The target is a protein of the HicB family toxin-antitoxin system from Actinomycetes.

Target sequence: MVEEVKTYHAEVTRDGRFWLIRVREIDRSTQALRYKDVVTMANELIEIMDGVKEDEYDLHLEVHLPSSVKDHQARAEVLREEAQRKQAEAAAEHRAAVQELLALGVSQREAGEVLGMSFQRVSQLAKSS

Starting antibody Fv, numbered sequentially along each chain: VH: QVQLQESGPGLVKPSETLSLTCTVSGFSFRLYDFHWVRQAPGKGLEWLGVINHLGSTDYNTPFTSRLTISVDTSKNQFSLKLSSVTAADTAVYYCAREDLNAFDHWGQGTLVTVSS VL: EIVLTQSPDFQSVTPKEKVTITCRASQSVGNYLHWYQQKPDQSPKLLIKHASELHSGIPSRFSGSGSGTDFTLTINSLEAEDAATYYCQQSYSEPFTFGQGTKLEIK

Structure prediction before any mutation:
């Protein structure tokens, strides 16, 4: 028979030079020098303060990032989306350049030499009518 | 009740390795970070580095090539080794416990003299 | 590295009077600034943590204020036992650094 176990809720923030770990159910915080040790340090706080073993509880852990980090992530995403649109526009211009050369009577092989692209690529772009 | 105690040789020859141990008691070793700080005679305090019970360390930049801090959790001890010492390394060496950025307990300090 | 500059280097003060010691950081350290007292031949003793939080067991005549770059330790009504050297210390970034110290004598 599996009994319900207590769940602890850890909130992790960067605080100066360490990761501050606050467990809601415990009236004490702890810290980790390295992010990879956060779960270990949270478990040790719970086990020492409440006298429990690792298989007697569940740990739910959430990392909170500074708003400035979130702002940089958001700006990077906007720029990545813009870059994708610009790449699509450049591809369309490459297709148009191939099609104009062909309309002038330039062969596909010669168009590839003029535009610095393979014959196979020119052929693909020419087929997209 | 909370105690930190430095131990080790008080005299070290130039070019050799300074080796100290801090033994702690009266608290749960695994809940704190531990530091070494030194004070040359008549001078201010200089931070050397930090360790936790998992062996994670950070060192003050001038010491990164000469300093090793280590831990033995089963003995509630952490240690300092500083290689290639000179007279400039003569100082009182303190171990200290950190609780959330502040050094709330210090050892009594041990003088290490670097001399021929 | 963050340099902490204390003022004054030395001060001689009459008992029962108020003393102010300042600490200026070369860049912002937020509230990661702590104050220690060191008497001759003794290890440092924590007085104030995080700029203004009085450490357990420290007399209420000690107080701290400030944030960012400018910090103050105040002793309101000095006692003879307060003769010591006082250090500020920042923990905002490694390496941790200390001020050069302020030596306080009681007349």
């Amino acid at each position: 028979m599996v009994e319900e176990v207590k769940t602890y809720h850890a909130e992790v923030t960067r605080d100066g030079r360490f990761w501050l770990i606050r467990v809601r159910e415990i009236d004490r915080s702890t810290q980790a020098l390295r992010y990879k040790d956060v779960v270990t340090m949270a478990n040790e706080l719970i086990e020492i303060m409440d006298g429990v073993k690792e298989d007697e509880y569940d740990l739910h852990l959430e990392v909170h990032l500074p708003s400035s980090v979130k702002d940089h992530q958001a700006r990077a995403e906007v720029l990545r989306e813009e870059a994708q649109r610009k790449q699509a526009e450049a591809a369309a211009e490459h297709r148009a350049a191939v099609q104009e050369l062909l309309a002038l009577g330039v062969s596909q092989r010669e168009a590839g030499e003029v535009l610095g692209m393979s014959f196979q690529r020119v052929s693909q772009l020419a087929k997209s009518s | 009740q909370v105690q930190l105690q430095e131990s080790g040789p008080g005299l070290v020859k130039p070019s050799e390795t300074l080796s100290l141990t801090c033994t702690v008691s009266g608290f749960s070793f695994r809940l704190y970070d531990f530091h070494w700080v030194r004070q040359a005679p008549g001078k201010g305090l200089e931070w050397l580095g930090v360790i936790n019970h998992l062996g994670s360390t950070d060192y003050n930049t001038p010491f990164t090539s000469r300093l090793t801090i280590s831990v033995d959790t089963s003995k509630n001890q952490f240690s300092l080794k500083l290689s290639s010492v000179t007279a400039a390394d003569t100082a009182v060496y303190y171990c200290a416990r950190e609780d959330l950025n502040a050094f709330d307990h210090w050892g009594q300090g041990t003088l290490v003299t670097v001399s021929s | 590295e963050i340099v902490l500059t204390q003022s004054p280097d030395f001060q001689s003060v009459t008992p029962k009077e108020k003393v102010t010691i300042t600490c200026r950081a070369s860049q912002s350290v937020g509230n990661y600034l702590h104050w220690y007292q060191q008497k001759p031949d003794q290890s440092p003793k924590l007085l104030i943590k995080h700029a203004s939080e009085l450490h357990s067991g420290i007399p209420s005549r000690f107080s701290g204020s400030g944030s960012g770059t400018d910090f103050t330790l105040t002793i309101n009504s000095l006692e003879a036992e307060d003769a010591a050297t006082y250090y500020c210390q920042q923990s905002y970034s490694e390496p941790f650094t200390f001020g050069q110290g302020t030596k306080l004598e009681i007349k």

All structures and binding changes here come from a model's assessment of each variant's interface, not from measurement.

## Variant 1: CDR-H2

Does the antibody bind better with heavy-chain L to S at position 54?

Prediction: No, far worse. The leucine rests against D37 and T40 on a target helix. With serine, the model cannot settle on a placement for the antibody, so the loss of nonpolar surface is only a possible cause. The starting design remains the incumbent.

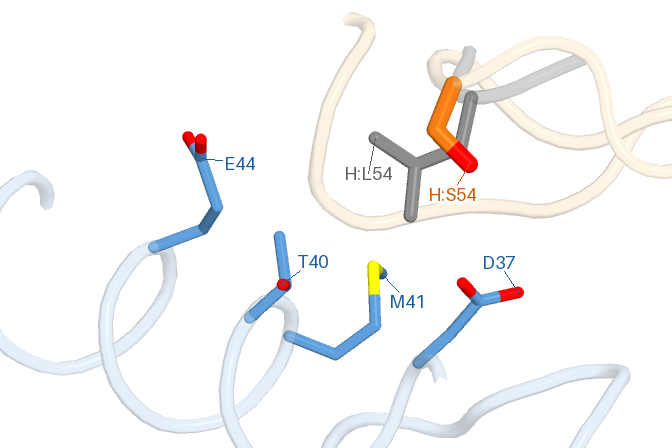
Heavy-chain L to S at position 54 beside target D37, T40, M41 and E44, with the old side chain gray, the new orange and the target blue. The close-ups each come from a single predicted structure, whose polar contacts are dashed; the description keeps to bonds found in a majority of the models.

## Variant 2: CDR-L3

True or false: light-chain F to L at position 96 weakens binding.

Prediction: False, it strengthens it. Phenylalanine only grazes target R17, whereas leucine packs against it, perhaps because a smaller, more flexible side chain fits better there. A backbone hydrogen bond to target Q31 also shifts from heavy-chain L100 to heavy-chain L31. This variant becomes the incumbent.

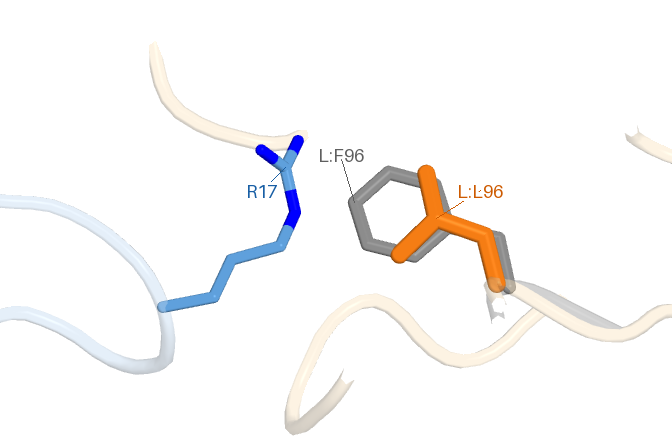
Light-chain F to L at position 96 beside target R17.

## Variant 3: CDR-L1

How does light-chain Y to N at position 32 look for binding?

Prediction: Unremarkable, with little change. Asparagine keeps the hydrogen bond to target D15 but gives up the ring's packing and a bond to the target's G16 backbone. New contacts, including light-chain Y92 against G16, may compensate. The incumbent stays.

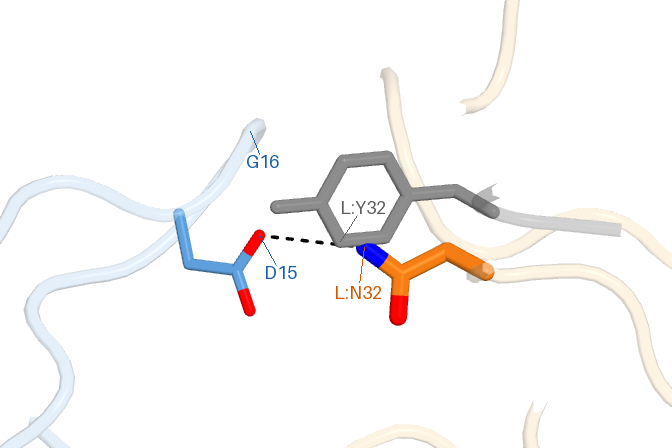
Light-chain Y to N at position 32 beside target D15 and G16.

## Variant 4: CDR-H1

Would heavy-chain R to G at position 30 leave the antibody binding differently from the incumbent?

Prediction: Yes, more weakly. Arginine forms a salt bridge with target E44 and leans on I48, while glycine merely brushes that helix. Losing both charge and reach probably explains the decline, and arginine is kept.

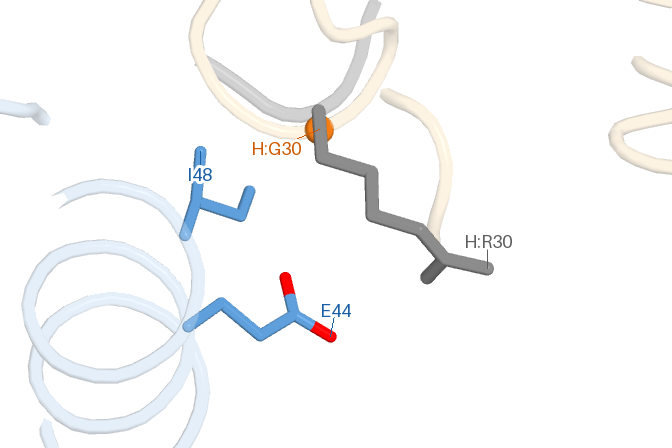
Heavy-chain R to G at position 30 beside target E44 and I48.

## Variant 5: CDR-H3

Does heavy-chain A to P at position 102 improve binding?

Prediction: Yes, it does. Neither residue makes lasting contact with the target, but heavy-chain L100 now reaches target T30, and light-chain S91 gains a backbone hydrogen bond to target R17. Proline restricts the backbone and may hold the loop in a useful shape. The mutation is carried forward.

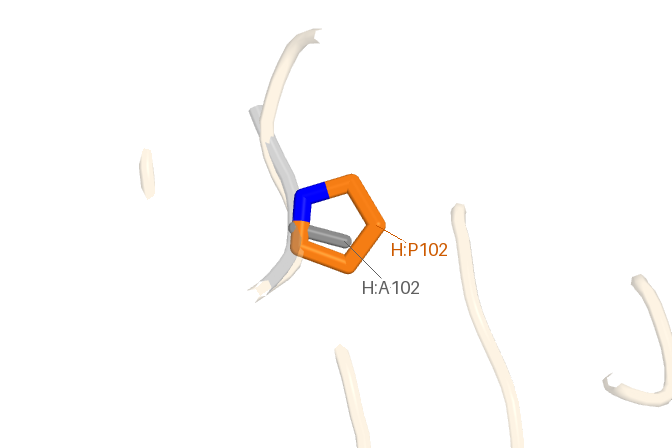
Heavy-chain A to P at position 102, with no target residue near enough to show.

## Variant 6: CDR-H3

True or false: combining heavy-chain E to K at position 98, L to W at position 100 and N to D at position 101 weakens binding.

Prediction: True, it becomes weaker. Lysine removes a salt bridge to target R17. Tryptophan touches target F18 and L20 but abandons leucine's contacts along S29, T30 and Q31, and aspartate loses asparagine's contact with F18. Any of these could contribute, and all three mutations are dropped.

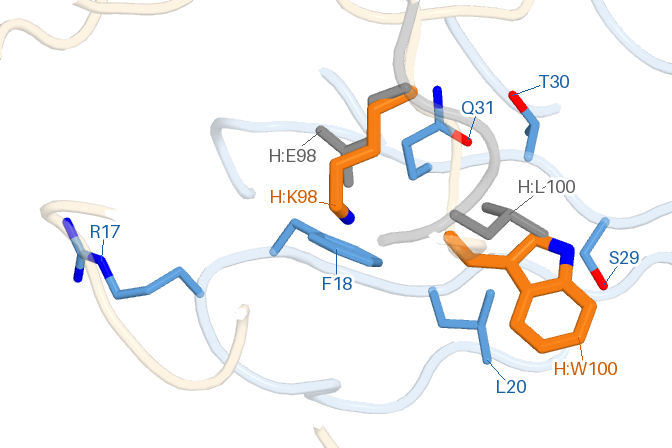
Heavy-chain L to W at position 100 and E to K at position 98 beside target R17, F18, L20 and S29 through Q31.

## Variant 7: Both chains

How do heavy-chain S to P at position 28 and N to G at position 101 look alongside light-chain Y to R at position 32?

Prediction: Promising, as binding improves. Proline settles against target I48, which serine scarcely reached, and arginine turns a hydrogen bond with target D15 into a salt bridge. Glycine gives up packing against target F18 but may let its loop adjust, since heavy-chain E98 and L100 gain hydrogen bonds to target Q31. The credit cannot be divided, and all three join the incumbent.

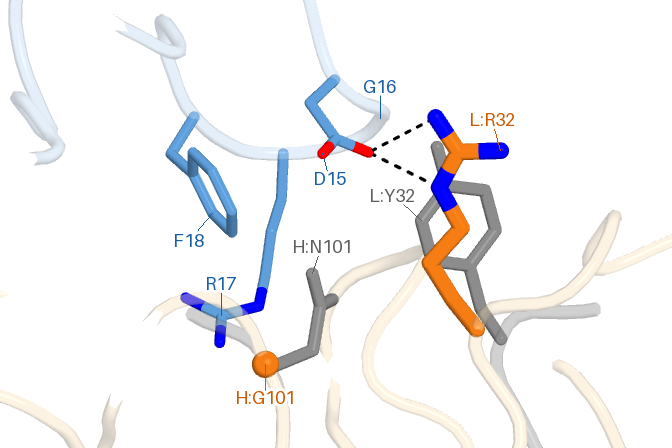
Heavy-chain N to G at position 101 and light-chain Y to R at position 32 beside target D15 through F18.

## Variant 8: Both chains

Would binding change with heavy-chain L to I at position 31 and N to I at position 52, plus light-chain S to E at position 93?

Prediction: Yes, it becomes far weaker. Heavy-chain position 31 trades target R28 and I48 for T30 and E44, while position 52 moves from target L33 to D37. Light-chain position 93 hardly meets target R17 either way. Isoleucine branches close to the backbone and may fit poorly, though no single mutation can be blamed. None is kept.

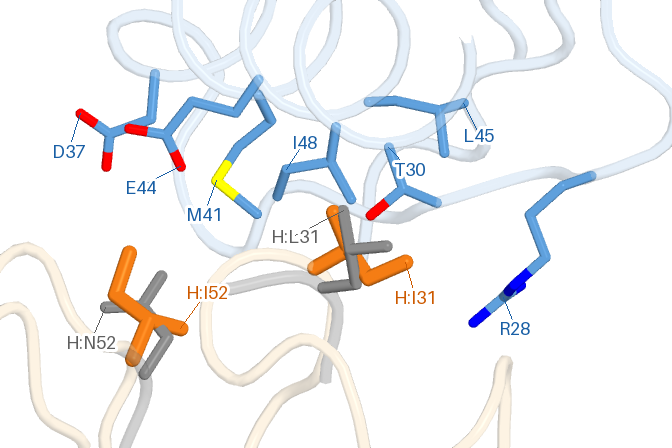
Heavy-chain L to I at position 31 and N to I at position 52 beside target R28, T30, D37, E44, L45 and I48.

## Variant 9: CDR-L3

Does the antibody bind better with light-chain Y to N at position 92?

Prediction: No, about the same. The hydrogen bond to target R17 runs from backbone to backbone and survives the swap. The ring's contact with target G16 disappears, but light-chain R32 now packs there, possibly covering the loss. The incumbent stands.

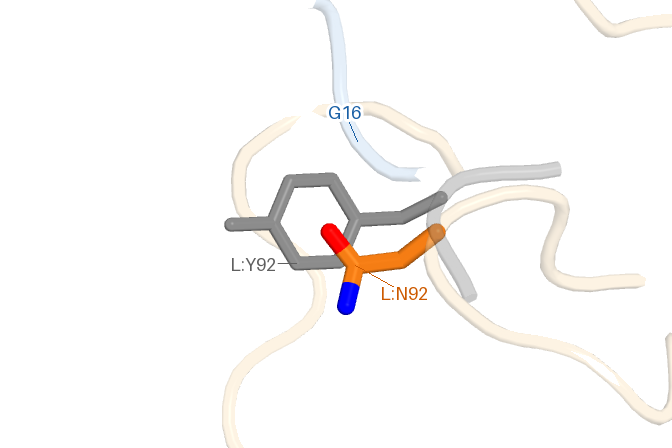
Light-chain Y to N at position 92 beside target G16.

## Variant 10: Both chains

True or false: heavy-chain D to F at position 33, with light-chain Y to N at position 92 and E to D at position 94, weakens binding.

Prediction: False; it barely shifts. Phenylalanine exchanges a hydrogen bond to target Q31 for broader packing across F18, Q31, A32 and L33. Light-chain D94 gains a salt bridge to target R17, while light-chain S91 loses its bond there. Gains and losses may cancel, and the incumbent is unchanged.

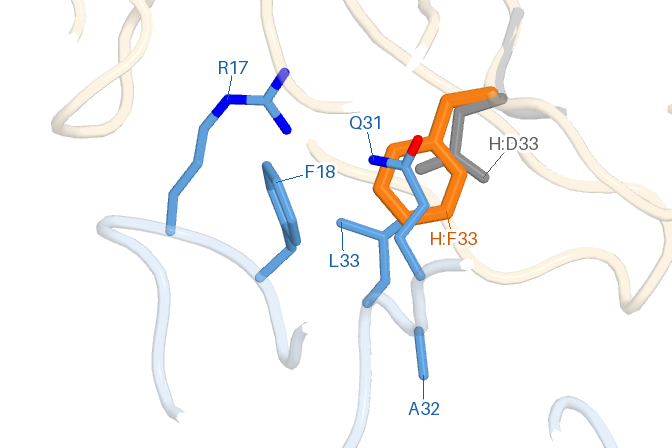
Heavy-chain D to F at position 33 beside target R17, F18 and Q31 through L33.

## Variant 11: CDR-H3

How does heavy-chain F to L at position 103 look for binding?

Prediction: Essentially neutral. Neither side chain steadily engages the target, and leucine presumably fills the hydrophobic role well enough. Phenylalanine stays.

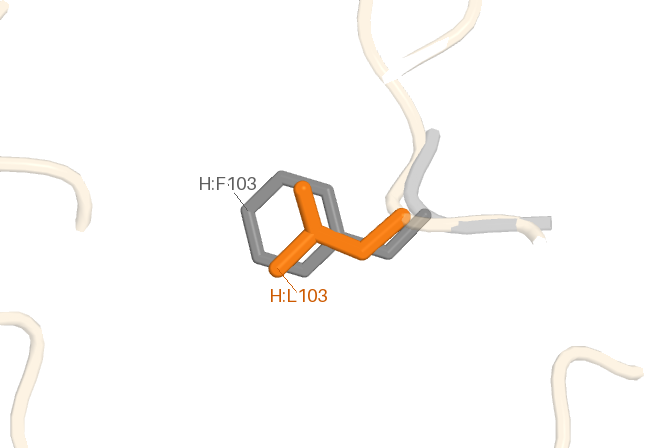
Heavy-chain F to L at position 103, with no target residue within drawing range.

## Variant 12: CDR-H1

Would heavy-chain H to A at position 35 make any difference to binding?

Prediction: Yes, it weakens. Histidine only skims target R17, yet with alanine, which has no stable target contact, heavy-chain E98 loses its hydrogen bond to target Q31. Histidine may help position its neighbors, and it is retained.

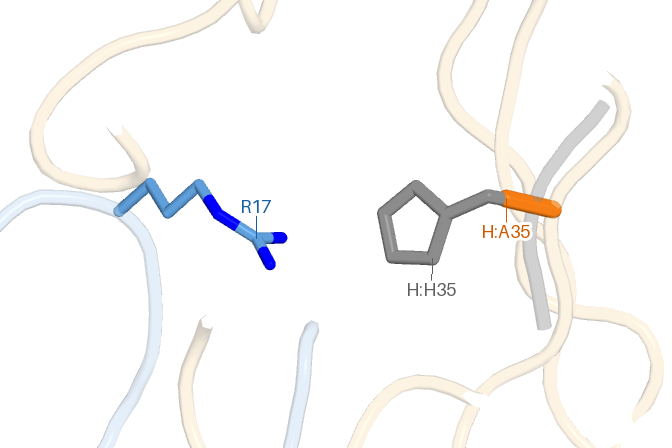
Heavy-chain H to A at position 35 beside target R17.

## Variant 13: CDR-H1

Is binding better with heavy-chain Y to D at position 32?

Prediction: No, worse. Tyrosine lies against target R28, and aspartate forms a salt bridge with it instead. Heavy-chain N52 and L100 also lose contact with target L33 and S29, respectively. The charge pair may not repay the lost packing and the cost of shedding water. The incumbent holds.

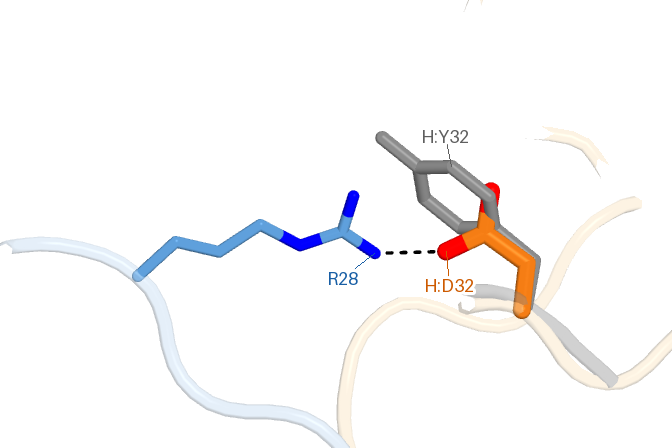
Heavy-chain Y to D at position 32 beside target R28.

## Variant 14: CDR-H2

True or false: heavy-chain S to L at position 56 makes a weaker binder.

Prediction: True. Leucine still meets target L33 and adds R34, but cannot make serine's hydrogen bond to D37. Target R34 also loses its hydrogen bond with heavy-chain T57 and its salt bridge with heavy-chain D58, suggesting that the extra bulk disrupts a polar network. Serine stays.

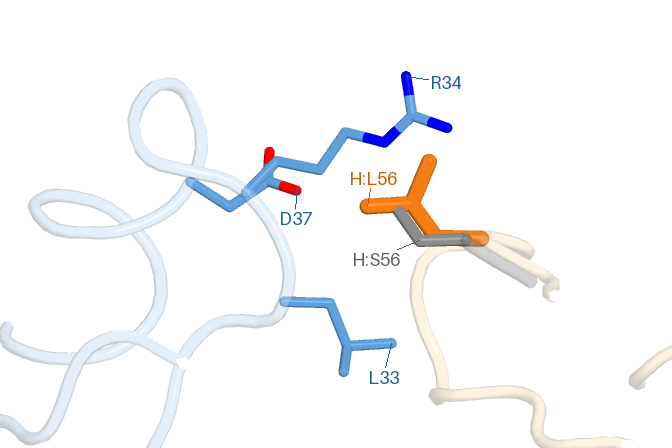
Heavy-chain S to L at position 56 beside target L33, R34 and D37.

## Variant 15: CDR-H1 and CDR-H3

How do heavy-chain L to Y at position 31, Y to W at position 32 and E to K at position 98 look together?

Prediction: Very poor; binding deteriorates sharply. In the incumbent, heavy-chain L31 and Y32 both touch target R28, and heavy-chain E98 bonds with target R17 and Q31. The variant yields no reliable arrangement of the complex, so crowding by larger rings and repulsion from R17 remain guesses. The mutations are discarded.

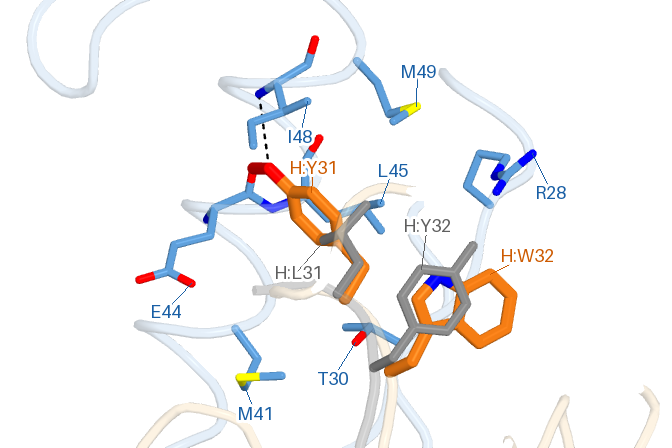
Heavy-chain L to Y at position 31 and Y to W at position 32 beside target R28, T30 and helix residues including L45 and I48.

## The resulting design

Variant 7 is the best overall, predicted to bind far better than the start. Its substitutions give heavy-chain P28, G101 and P102, and light-chain R32 and L96.

Final sequence: VH: QVQLQESGPGLVKPSETLSLTCTVSGFPFRLYDFHWVRQAPGKGLEWLGVINHLGSTDYNTPFTSRLTISVDTSKNQFSLKLSSVTAADTAVYYCAREDLGPFDHWGQGTLVTVSS VL: EIVLTQSPDFQSVTPKEKVTITCRASQSVGNRLHWYQQKPDQSPKLLIKHASELHSGIPSRFSGSGSGTDFTLTINSLEAEDAATYYCQQSYSEPLTFGQGTKLEIK

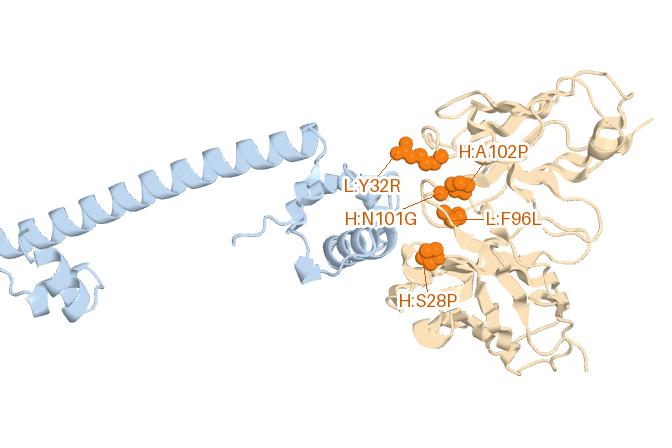
The final complex, with the target pale blue, the antibody pale orange and the changed side chains as orange spheres.

## What this target wants

The predictions favor pairing the target's charges: light-chain R32 with target D15, and heavy-chain R30, D58, E98 and D99 with target E44, R34, R17 and R28, respectively. They also favor well-fitted packing, with heavy-chain P28, L31 and L54 along the target helix, heavy-chain L100 along the strand at Q31, heavy-chain Y32 against target R28, and light-chain L96 against target R17. Several of these residues change only in combinations, and heavy-chain D58 and D99 never change, so their individual worth is uncertain.

In supporting roles on the heavy chain, the model prefers small, polar S56, histidine at 35 and proline at 102. Heavy-chain position 103 and light-chain position 92 tolerate the replacements tried.

On the heavy chain, the predictions argue against shrinking R30, H35 or L54, adding hydrophobic bulk at 56, or trading the ring at 32 for an acid, even one that makes a salt bridge. Lysine at 98 is also suspect, although it appears only alongside other mutations.